Antibody Fv variants against a winged helix DNA-binding protein

The starting design was an antibody Fv modelled on a winged helix DNA-binding protein, with loops from both its heavy chain (HC) and light chain (LC) in contact. None of these binders was made or tested, so all structures and binding effects are predictions.

Target sequence: MSESHNDDVLWIMHMIMHRYRAKQFELLRDGNYDITHMEAKVLSYLGRYPGAVQGDLSRFMERDKAQLARLIKGLRDKSLLTSDPDAVDRRIMRLTLTEAGREVKKIMHLQGQELKKVAIEGLSEEEHQQLLSLVRRVYDNFEQQ

Starting design: VH: EVQLLESGGDLIQPGGSLRLSCAASGVRLSKHPMSWVRQAPGKGLEWVSIISAAGNTAYADSVKGRFTISRDNSKNTLYLQMHSLRAEDTAVYYCARYSFPLNEVVWGKGTTVTVSS VL: DIVMTQSPSFLSASVGDRVTITCRASQGIDDSLAWYQQKPGKAPKLLIQAADTLASGVPSRFSGSGSGTEFTLTISSLQPEDFATYYCQQFSLQSTTFGQGTKVEIK

The predicted pose of the binder on its target:
């Protein structure tokens, strides 16, 4: 076969994200924060959108209700988030980070800032902007599907 | 690329009704939270309404009961239905789309609503 | 609704100055805060999201900091194109209120 993984932009992007996520969670495990990658993604979202409802999170996570319910239960059991009925429509469950959840999110944010520096090390400003432009164009192709 | 284009702004008398449209291209409207933000002449930005990706809505106190935000996914278009318009509703109205994955907010160019007798 | 209060409302500065704008929330909002730049006749432009995350294509002289109720936008070395009005916005899917704005003008 003449085709290789080195020529596949999507494969390389996948491997980049795999390594990025592994590095991001090393500190969490060393600090006794026992959460999964998907649980960490939920915490990142909730910090940006306080009081988000489960339906908004399901769309962001691209997961069905049952998968999301298990993630929420896991985070609730770890005391990293709470769920409460909406004050106006009590059939709607609102999700809020606890203080412990916000601390985990803070650690994830700091790790991410360090990894950004590593990722672009050695790139000129022009090269960095070219990469952003190209990757955004690739991302945009999927947003139209 | 993602583009937003507002339309439907007009000169209208107090008490009138108007529907603003925001046509989106380069993205499916239903995947993202969207909002209406207005700016009166010489004034700052004022949030008007938001609709979440899941379809939940919220409104500023100044427009509750008079304005309705909605989305038509088949036309990839956001709407703001305005009733009982007042002079203080005079503003440029922007639509905005929020993208968590890209850390980005895309703004339209705005459409002008003037409420005057 | 959460009230966002910016200070100062007006700032006169020279090219090359370090500029700092402060935004205070009436209640805790964690880091759910964005900063925008707006020039006359134009739509706002996102500078910072999540209190400290620089938006795509925004120069590195812009930075943000803060959490809870106190937030700061800093321009490390003011450039001619930076003279504009700046707004903070708290983001919640229940409301997304703005500060009143800070106009930065050339001295």
């Amino acid at each position: 076969m003449s085709e290789s993984h080195n020529d596949d932009v999507l494969w390389i992007m996948h491997m980049i994200m795999h390594r990025y996520r592994a590095k991001q969670f090393e500190l969490l495990r060393d600090g006794n924060y026992d959460i999964t990658h998907m649980e960490a993604k939920v915490l990142s979202y909730l910090g940006r959108y306080p009081g988000a409802v489960q339906g908004d999170l399901s769309r962001f996570m691209e997961r069905d209700k049952a998968q999301l319910a298990r993630l929420i239960k896991g985070l609730r059991d770890k005391s990293l988030l709470t769920s409460d009925p909406d004050a106006v429509d009590r059939r709607i469950m609102r999700l809020t980070l606890t203080e412990a959840g916000r601390e985990v999110k803070k650690i994830m944010h700091l790790q991410g800032q360090e990894l950004k520096k590593v990722a672009i090390e050695g790139l000129s400003e022009e090269e960095h902007q070219q990469l952003l432009s190209l990757v955004r164009r690739v991302y945009d192709n999927f947003e139209q599907q | 690329e993602v583009q937003l284009l507002e339309s439907g702004g007009d000169l209208i008398q107090p008490g009138g009704s108007l529907r603003l449209s925001c046509a989106a291209s380069g993205v499916r409207l239903s995947k993202h939270p969207m909002s209406w933000v207005r700016q009166a002449p010489g004034k700052g930005l004022e949030w008007v309404s938001i609709i979440s990706a899941a379809g939940n809505t919220a409104y500023a106190d100044s427009v509750k009961g008079r304005f309705t935000i909605s989305r038509d996914n088949s036309k990839n278009t956001l709407y703001l239905q305005m009733h009982s318009l007042r002079a203080e509703d005079t503003a440029v109205y922007y639509c905005a789309r929020y993208s968590f994955p890209l850390n980005e907010v895309v703004w339209g160019k705005g459409t002008t609503v003037t409420v005057s007798s | 609704d959460i009230v966002m209060t910016q200070s100062p409302s007006f700032l006169s500065a020279s090219v090359g100055d370090r500029v700092t704008i402060t935004c205070r929330a009436s209640q805790g909002i964690d880091d759910s805060l964005a900063w925008y730049q707006q020039k006359p006749g134009k739509a706002p432009k996102l500078l910072i999201q999540a209190a400290d995350t620089l938006a795509s294509g925004v120069p590195s002289r812009f930075s943000g900091s803060g959490s809870g109720t106190e937030f700061t936008l800093t321009i490390s070395s003011l450039q001619p194109e930076d003279f504009a009005t700046y707004y903070c916005q708290q983001f919640s899917l229940q409301s997304t209120t703005f500060g009143q704005g800070t106009k930065v003008e050339i001295k």

Numbering is sequential along each chain. Binder residues are marked HC or LC, and unmarked residues belong to the target.

HC Phe100, LC Phe91 and LC Leu93 gathered around target Tyr49, while CDR-H2 lay against Gly55, Asp56 and Arg59. To one side, HC Leu102 rested on Tyr139 and HC Glu104 paired with Arg136. To the other, LC Asp30 and LC Asp31 formed salt bridges with Arg102 and Lys105. This design served as the first lead.

Variant 1. The sequence containing HC K31E/P101Q/L102P and LC Q49N was predicted to bind far more loosely than the current lead. No reliable pose emerged. Previously, HC Leu102 had packed on Tyr139 and LC Gln49 had hydrogen-bonded to Arg48. Moving a proline along CDR-H3 may have reshaped the loop, and the shorter asparagine may have fallen short of Arg48.

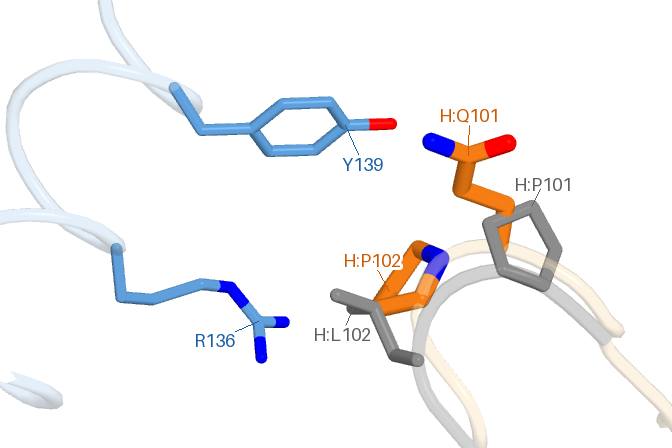
HC L102P/P101Q near target Arg136 and Tyr139, with old side chains in gray, new ones in orange and target residues in blue. Here and below, any dashes link polar atoms that lie close in one sampled model; the text counts only contacts that most of the models share.

Variant 2. Carrying HC S52D/P101I and LC S32K, the binder was greatly impaired in predicted binding. It could not be placed with confidence. HC Ser52 had hydrogen-bonded to Asp56, which an aspartate would probably repel. LC Ser32 had fitted against the Gly47 backbone and Pro50, where lysine may be too long.

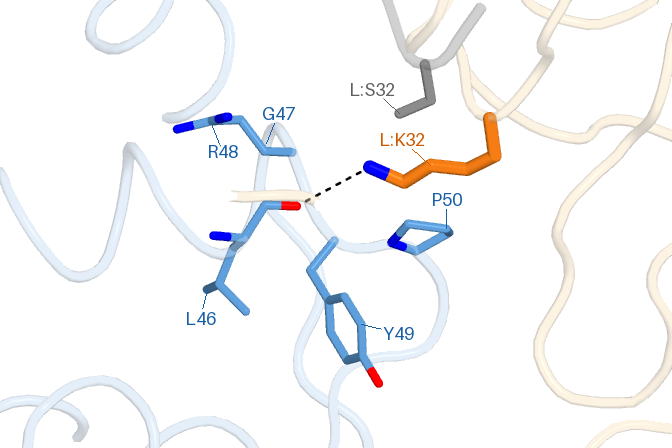
LC S32K beside target Leu46 through Pro50.

Variant 3. With HC S30D/L102H and LC D31E, computed affinity was raised, and this became the current lead. In CDR-H3, HC His102 kept the packing on Tyr139, added Arg136 and hydrogen-bonded to Asp140. HC Asp30 only grazed Arg59, as the serine had, and LC Glu31 gave up the Lys105 salt bridge. CDR-L3 gained packing on Pro50 and Gly51. No single swap could be credited.

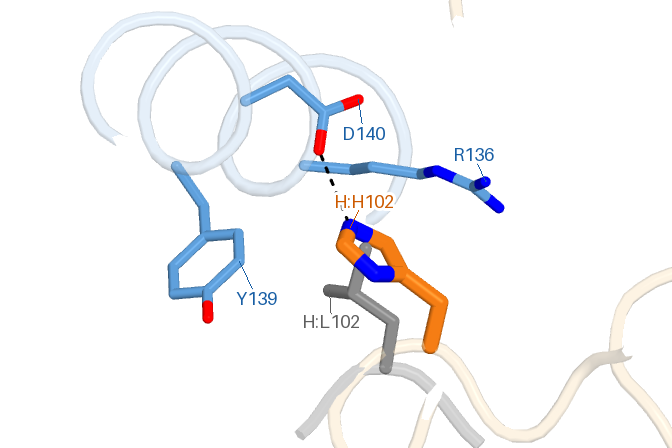
HC L102H with target Arg136, Tyr139 and Asp140.

Variant 4. According to the model, HC V27R/P33V/Y98F/H102E likely had little effect on binding, so the lead stood. HC Arg27 gained a salt bridge to Asp140 but came close to the like-charged Arg136. HC Glu102 traded the histidine's contacts for a hydrogen bond to Tyr139, while HC Val33 and HC Phe98 preserved packing on Tyr49. Gains and losses may have cancelled.

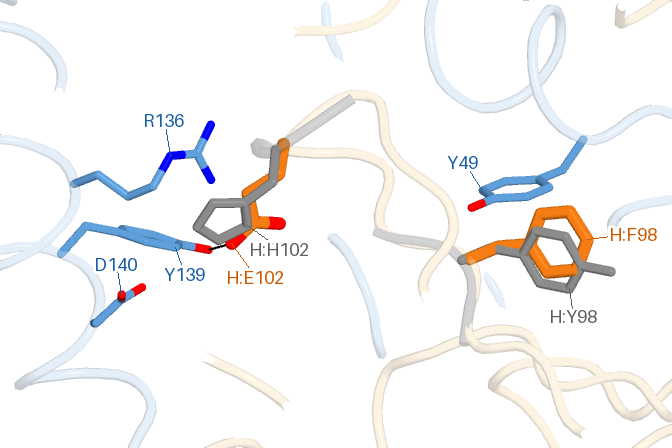
HC H102E/Y98F with target Tyr49, Arg136, Tyr139 and Asp140.

Variant 5. LC D30Y was a predicted gain for binding and was carried forward. This CDR-L1 position lost its salt bridge to Arg102, but the tyrosine still packed on that arginine and hydrogen-bonded to Glu99. A ring with a polar tip plausibly suits this mixed-charge patch better than a short acid. HC Pro101 also shifted from Tyr139 onto Tyr49 and Phe60.

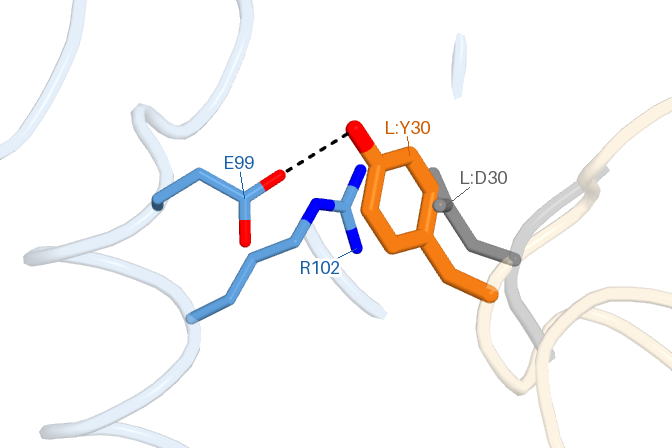
LC D30Y with target Glu99 and Arg102.

Variant 6. The sequence containing HC R28I/A54S/H102L bound more loosely than the current lead in the model. HC Ser54 added a hydrogen bond to Asp56, and HC Ile28 made a backbone one to Glu143. However, HC Leu102 could not keep the hydrogen bond to Tyr139, and both HC Tyr98 and HC Pro101 lost contacts with Tyr49. The new peripheral bonds apparently did not compensate.

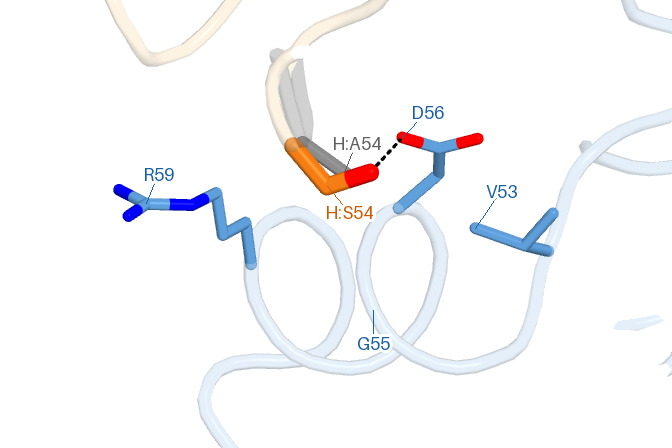
HC A54S with target Val53, Gly55, Asp56 and Arg59.

Variant 7. Carrying HC R28Y/P33T/F100W and LC Y30I, the binder was expected to be severely impaired in binding. Its placement was uncertain. HC Pro33 and HC Phe100 had both packed on Tyr49, and tryptophan may have crowded that spot. Isoleucine also lacks the hydroxyl that linked LC Tyr30 to Glu99.

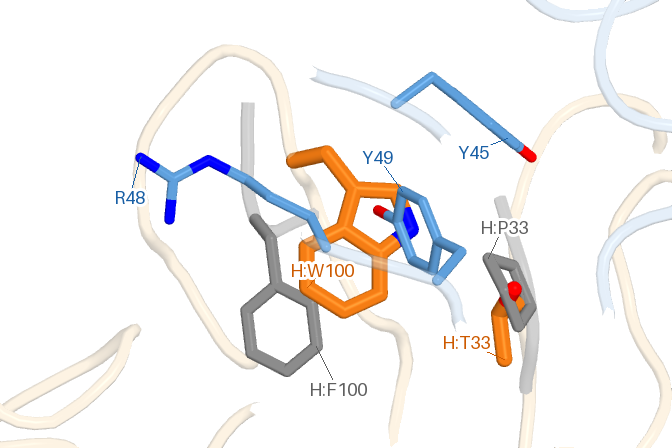
HC F100W/P33T overlaid on the earlier pose, with target Tyr45, Arg48 and Tyr49.

Variant 8. With HC V27L/A54K and LC A50E/L93Y, predicted affinity fell sharply. The model found no dependable pose. HC Val27 and LC Ala50 had lacked steady contacts, but HC Ala54 had sat against Gly55 and Asp56, and LC Leu93 against Tyr49, Gly51 and Ala52. Larger side chains may not fit these close-packed sites.

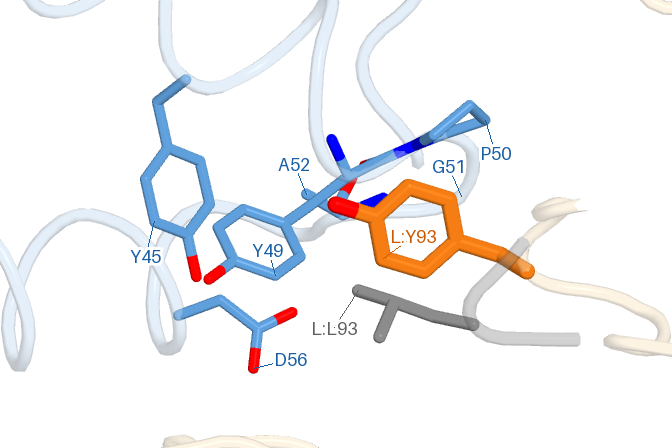
LC L93Y overlaid on the earlier pose, with target Tyr45, Tyr49 through Ala52, and Asp56.

Variant 9. The model indicated that HC H102L alone likely diminished binding. Leucine packed on Arg136 and Tyr139 but lost the histidine's hydrogen bond to the latter, and neighbouring HC Pro101 left Tyr49. In this background, histidine may have helped position CDR-H3.

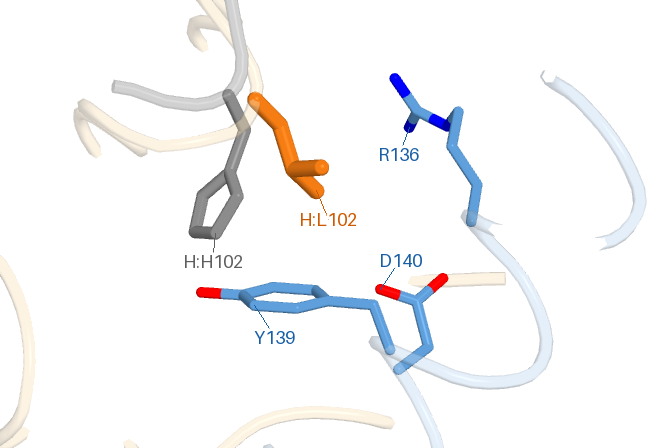
HC H102L with target Arg136, Tyr139 and Asp140.

Variant 10. HC E104W with LC Y30Q/D52H came out as a large predicted loss for binding. HC Trp104 packed on Arg136, where the lead's glutamate had no steady contact. LC Gln30 stayed on Arg102 without bonding to Glu99, and LC His52 dropped the hydrogen bond to His109. HC Phe100 and HC Pro101 also lost contacts with Tyr49, suggesting a disturbed centre.

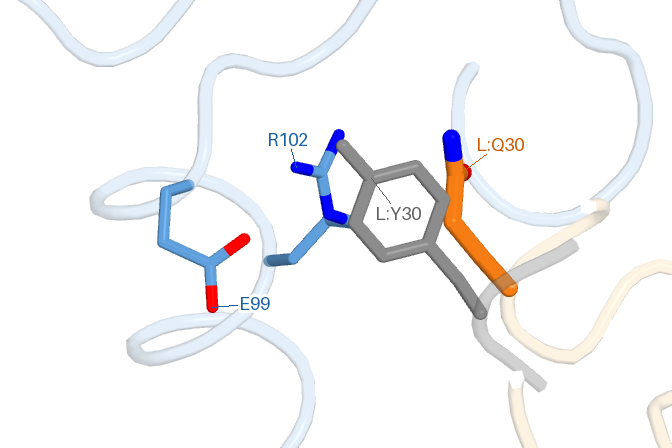
LC Y30Q with target Glu99 and Arg102.

Variant 11. The sequence containing HC H32W/P101V and LC F91M/L93V was modelled as binding much more loosely. HC Trp32 gained packing on Tyr49 and Phe60, but HC Val101 left both for Tyr139. LC Met91 lost the phenylalanine's contact with Tyr49, and LC Val93 lost Ala52 and the backbone hydrogen bond to Pro50. One added ring seemingly could not replace the original enclosure of Tyr49.

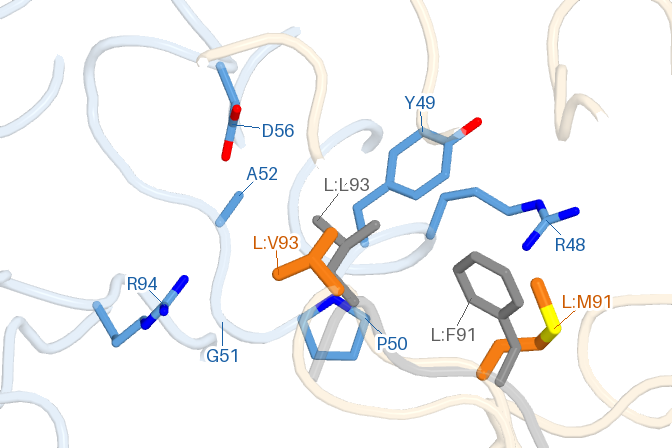
LC L93V/F91M with target Arg48 through Ala52, Asp56 and Arg94.

Variant 12. Carrying HC R28S/A54L/Y98F and LC Y30M, the binder was far weaker in predicted binding. No pose could be trusted. Methionine removed the hydroxyl that had bonded to Glu99, and HC Leu54 may have been too bulky against Gly55 and Asp56. HC Y98F was a less likely cause, having appeared in variant 4 without an overall loss.

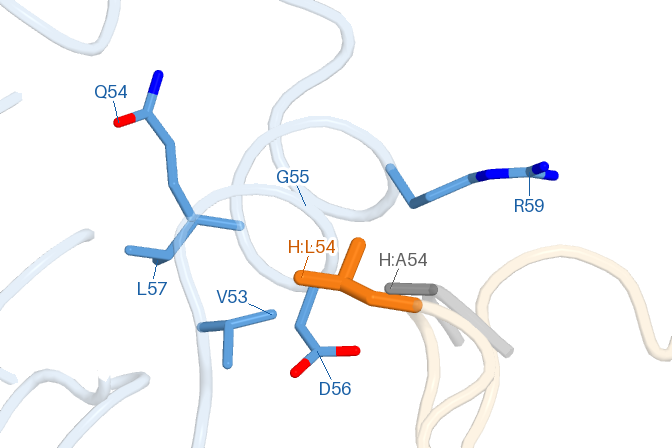
HC A54L overlaid on the earlier pose, with target Val53 through Leu57 and Arg59.

Variant 13. With HC G26T/F100Y and LC Q94R, computed affinity was greatly lowered. HC Phe100 had packed on Arg48 and Tyr49, whereas the tyrosine merely brushed Tyr139, perhaps because its hydroxyl did not fit the original site. LC Arg94 placed a positive charge beside the target's own Arg94. HC Thr26 made only faint contact with Glu143 and Gln144.

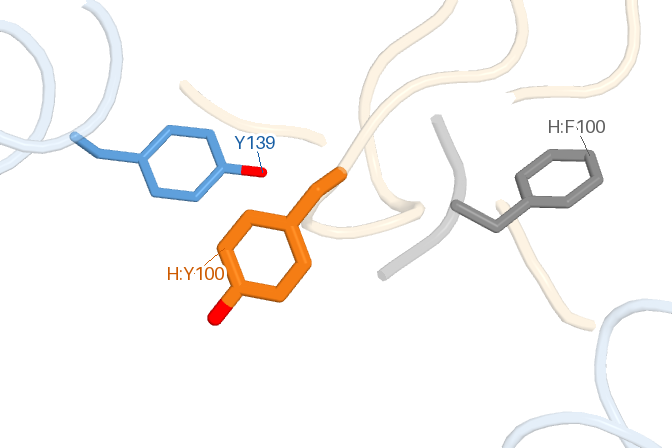
HC F100Y near target Tyr139, with the old binder overlaid on the new pose.

Variant 14. By the model's account, HC A53D/H102F and LC L93V likely diminished binding a great deal. The pose was unresolved. HC Ala53 had packed on Arg59 with its backbone bonded to Asp56, an unwelcoming neighbour for another acid. HC Phe102 lacked histidine's hydrogen-bonding groups, and LC Val93 shortened a side chain that had spanned Tyr49, Gly51 and Ala52.

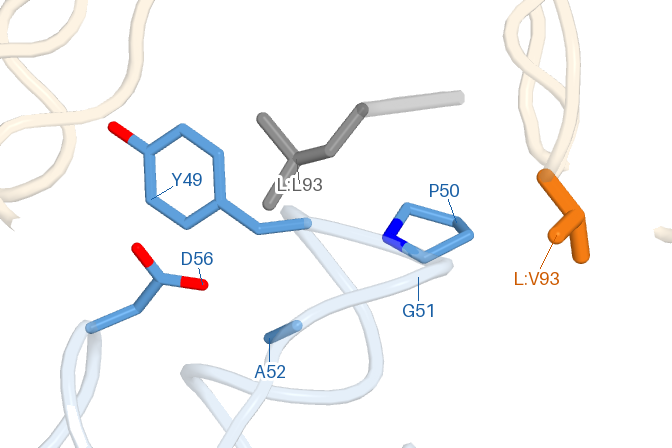
LC L93V overlaid on the earlier pose, with target Tyr49 through Ala52 and Asp56.

Variant 15. HC R28I alone was a predicted loss for binding. Both arginine and isoleucine made only marginal contact with Gln145, so the local contacts did not explain the result. The effect may have been indirect: HC Tyr98 lost its backbone hydrogen bond to Tyr49, and HC Pro101 moved off Tyr49 and Phe60.

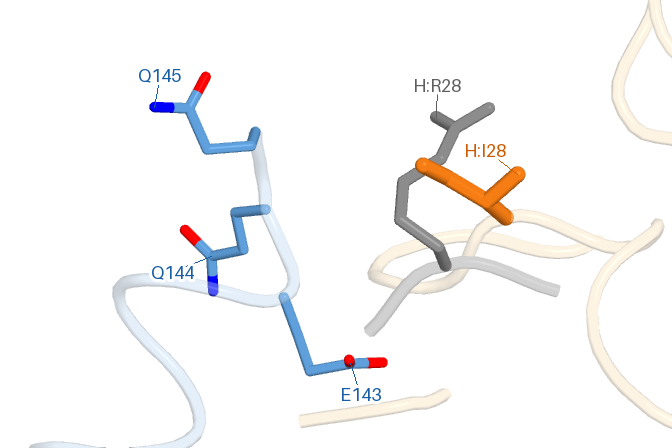
HC R28I with target Glu143, Gln144 and Gln145.

Variant 16. The sequence containing HC K31R/H102L and LC E31D/Q94T was predicted to bind more tightly and became the current lead. LC Asp31 restored the salt bridge to Lys105, and HC Arg31 kept the lysine's pairing with Glu62. LC Thr94 retained packing on Arg94 but not Gly51. HC Leu102 packed on Tyr139 without a hydrogen bond. Since H102L alone had been unfavourable, the other swaps presumably outweighed it or changed its setting.

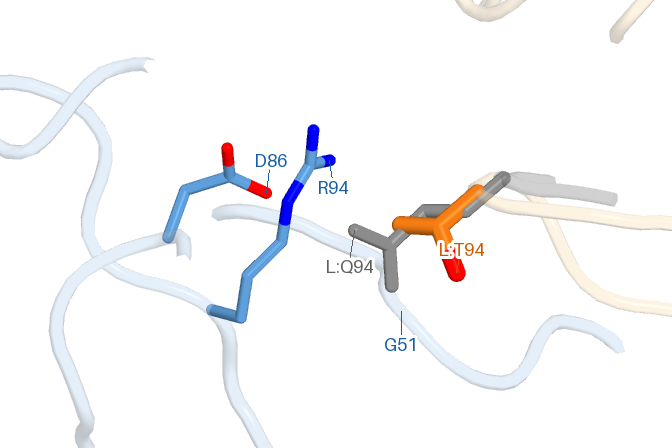
LC Q94T with target Gly51, Asp86 and Arg94.

Variant 17. Carrying LC F91L, the binder was strongly impaired in predicted binding relative to the current lead. Leucine still packed on Tyr49, but HC Pro101 lost Arg48 and Tyr49, and HC Ala53 lost its packing on Arg59. The flat aromatic ring may have been needed to seat Tyr49 between the two chains.

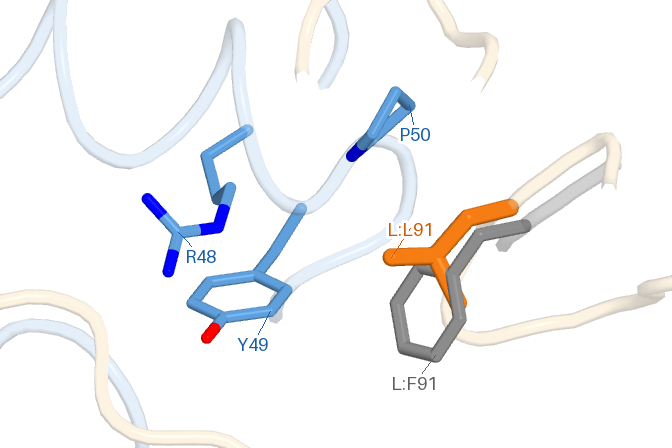
LC F91L with target Arg48, Tyr49 and Pro50.

Variant 16 was the best design overall, with a confidently modelled interface and far better predicted binding than the start. Its net swaps were HC S30D/K31R and LC D30Y/Q94T. In this complex, HC Asp30 formed a salt bridge with Arg59.

Final design: VH: EVQLLESGGDLIQPGGSLRLSCAASGVRLDRHPMSWVRQAPGKGLEWVSIISAAGNTAYADSVKGRFTISRDNSKNTLYLQMHSLRAEDTAVYYCARYSFPLNEVVWGKGTTVTVSS VL: DIVMTQSPSFLSASVGDRVTITCRASQGIYDSLAWYQQKPGKAPKLLIQAADTLASGVPSRFSGSGSGTEFTLTISSLQPEDFATYYCQQFSLTSTTFGQGTKVEIK

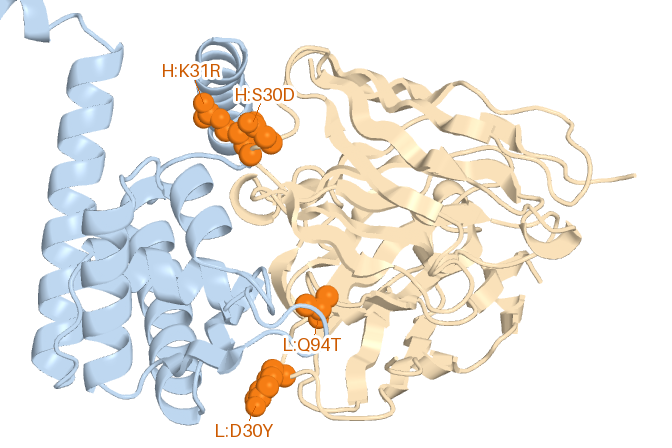
The whole final complex, with the target in pale blue, the binder in pale orange and side chains that differ from the start as orange spheres.

The predictions favoured, above all, a close enclosure of target Tyr49 and its loop by HC Pro33, HC Phe100, HC Pro101, LC Phe91 and LC Leu93, supported by backbone hydrogen bonds. The aromatic ring at LC 91 had direct support from a single swap. Small residues at HC 52 to 54 suited the Gly55 to Arg59 surface, although they were only varied in combination.

Around that centre, the models favoured tyrosine at LC 30 for Glu99 and Arg102. The best design also matched charges, pairing LC Asp31 with Lys105, HC Asp30 with Arg59, HC Arg31 with Glu62, HC Arg97 with Glu143 and HC Glu104 with Arg136. HC 28 did better as arginine than isoleucine, and HC 102 could meet Tyr139 with histidine or leucine depending on the background. The predictions argued against acids beside Asp56, bulky residues at HC 54, a positive charge facing Arg94, and peripheral gains that came at the cost of packing around Tyr49.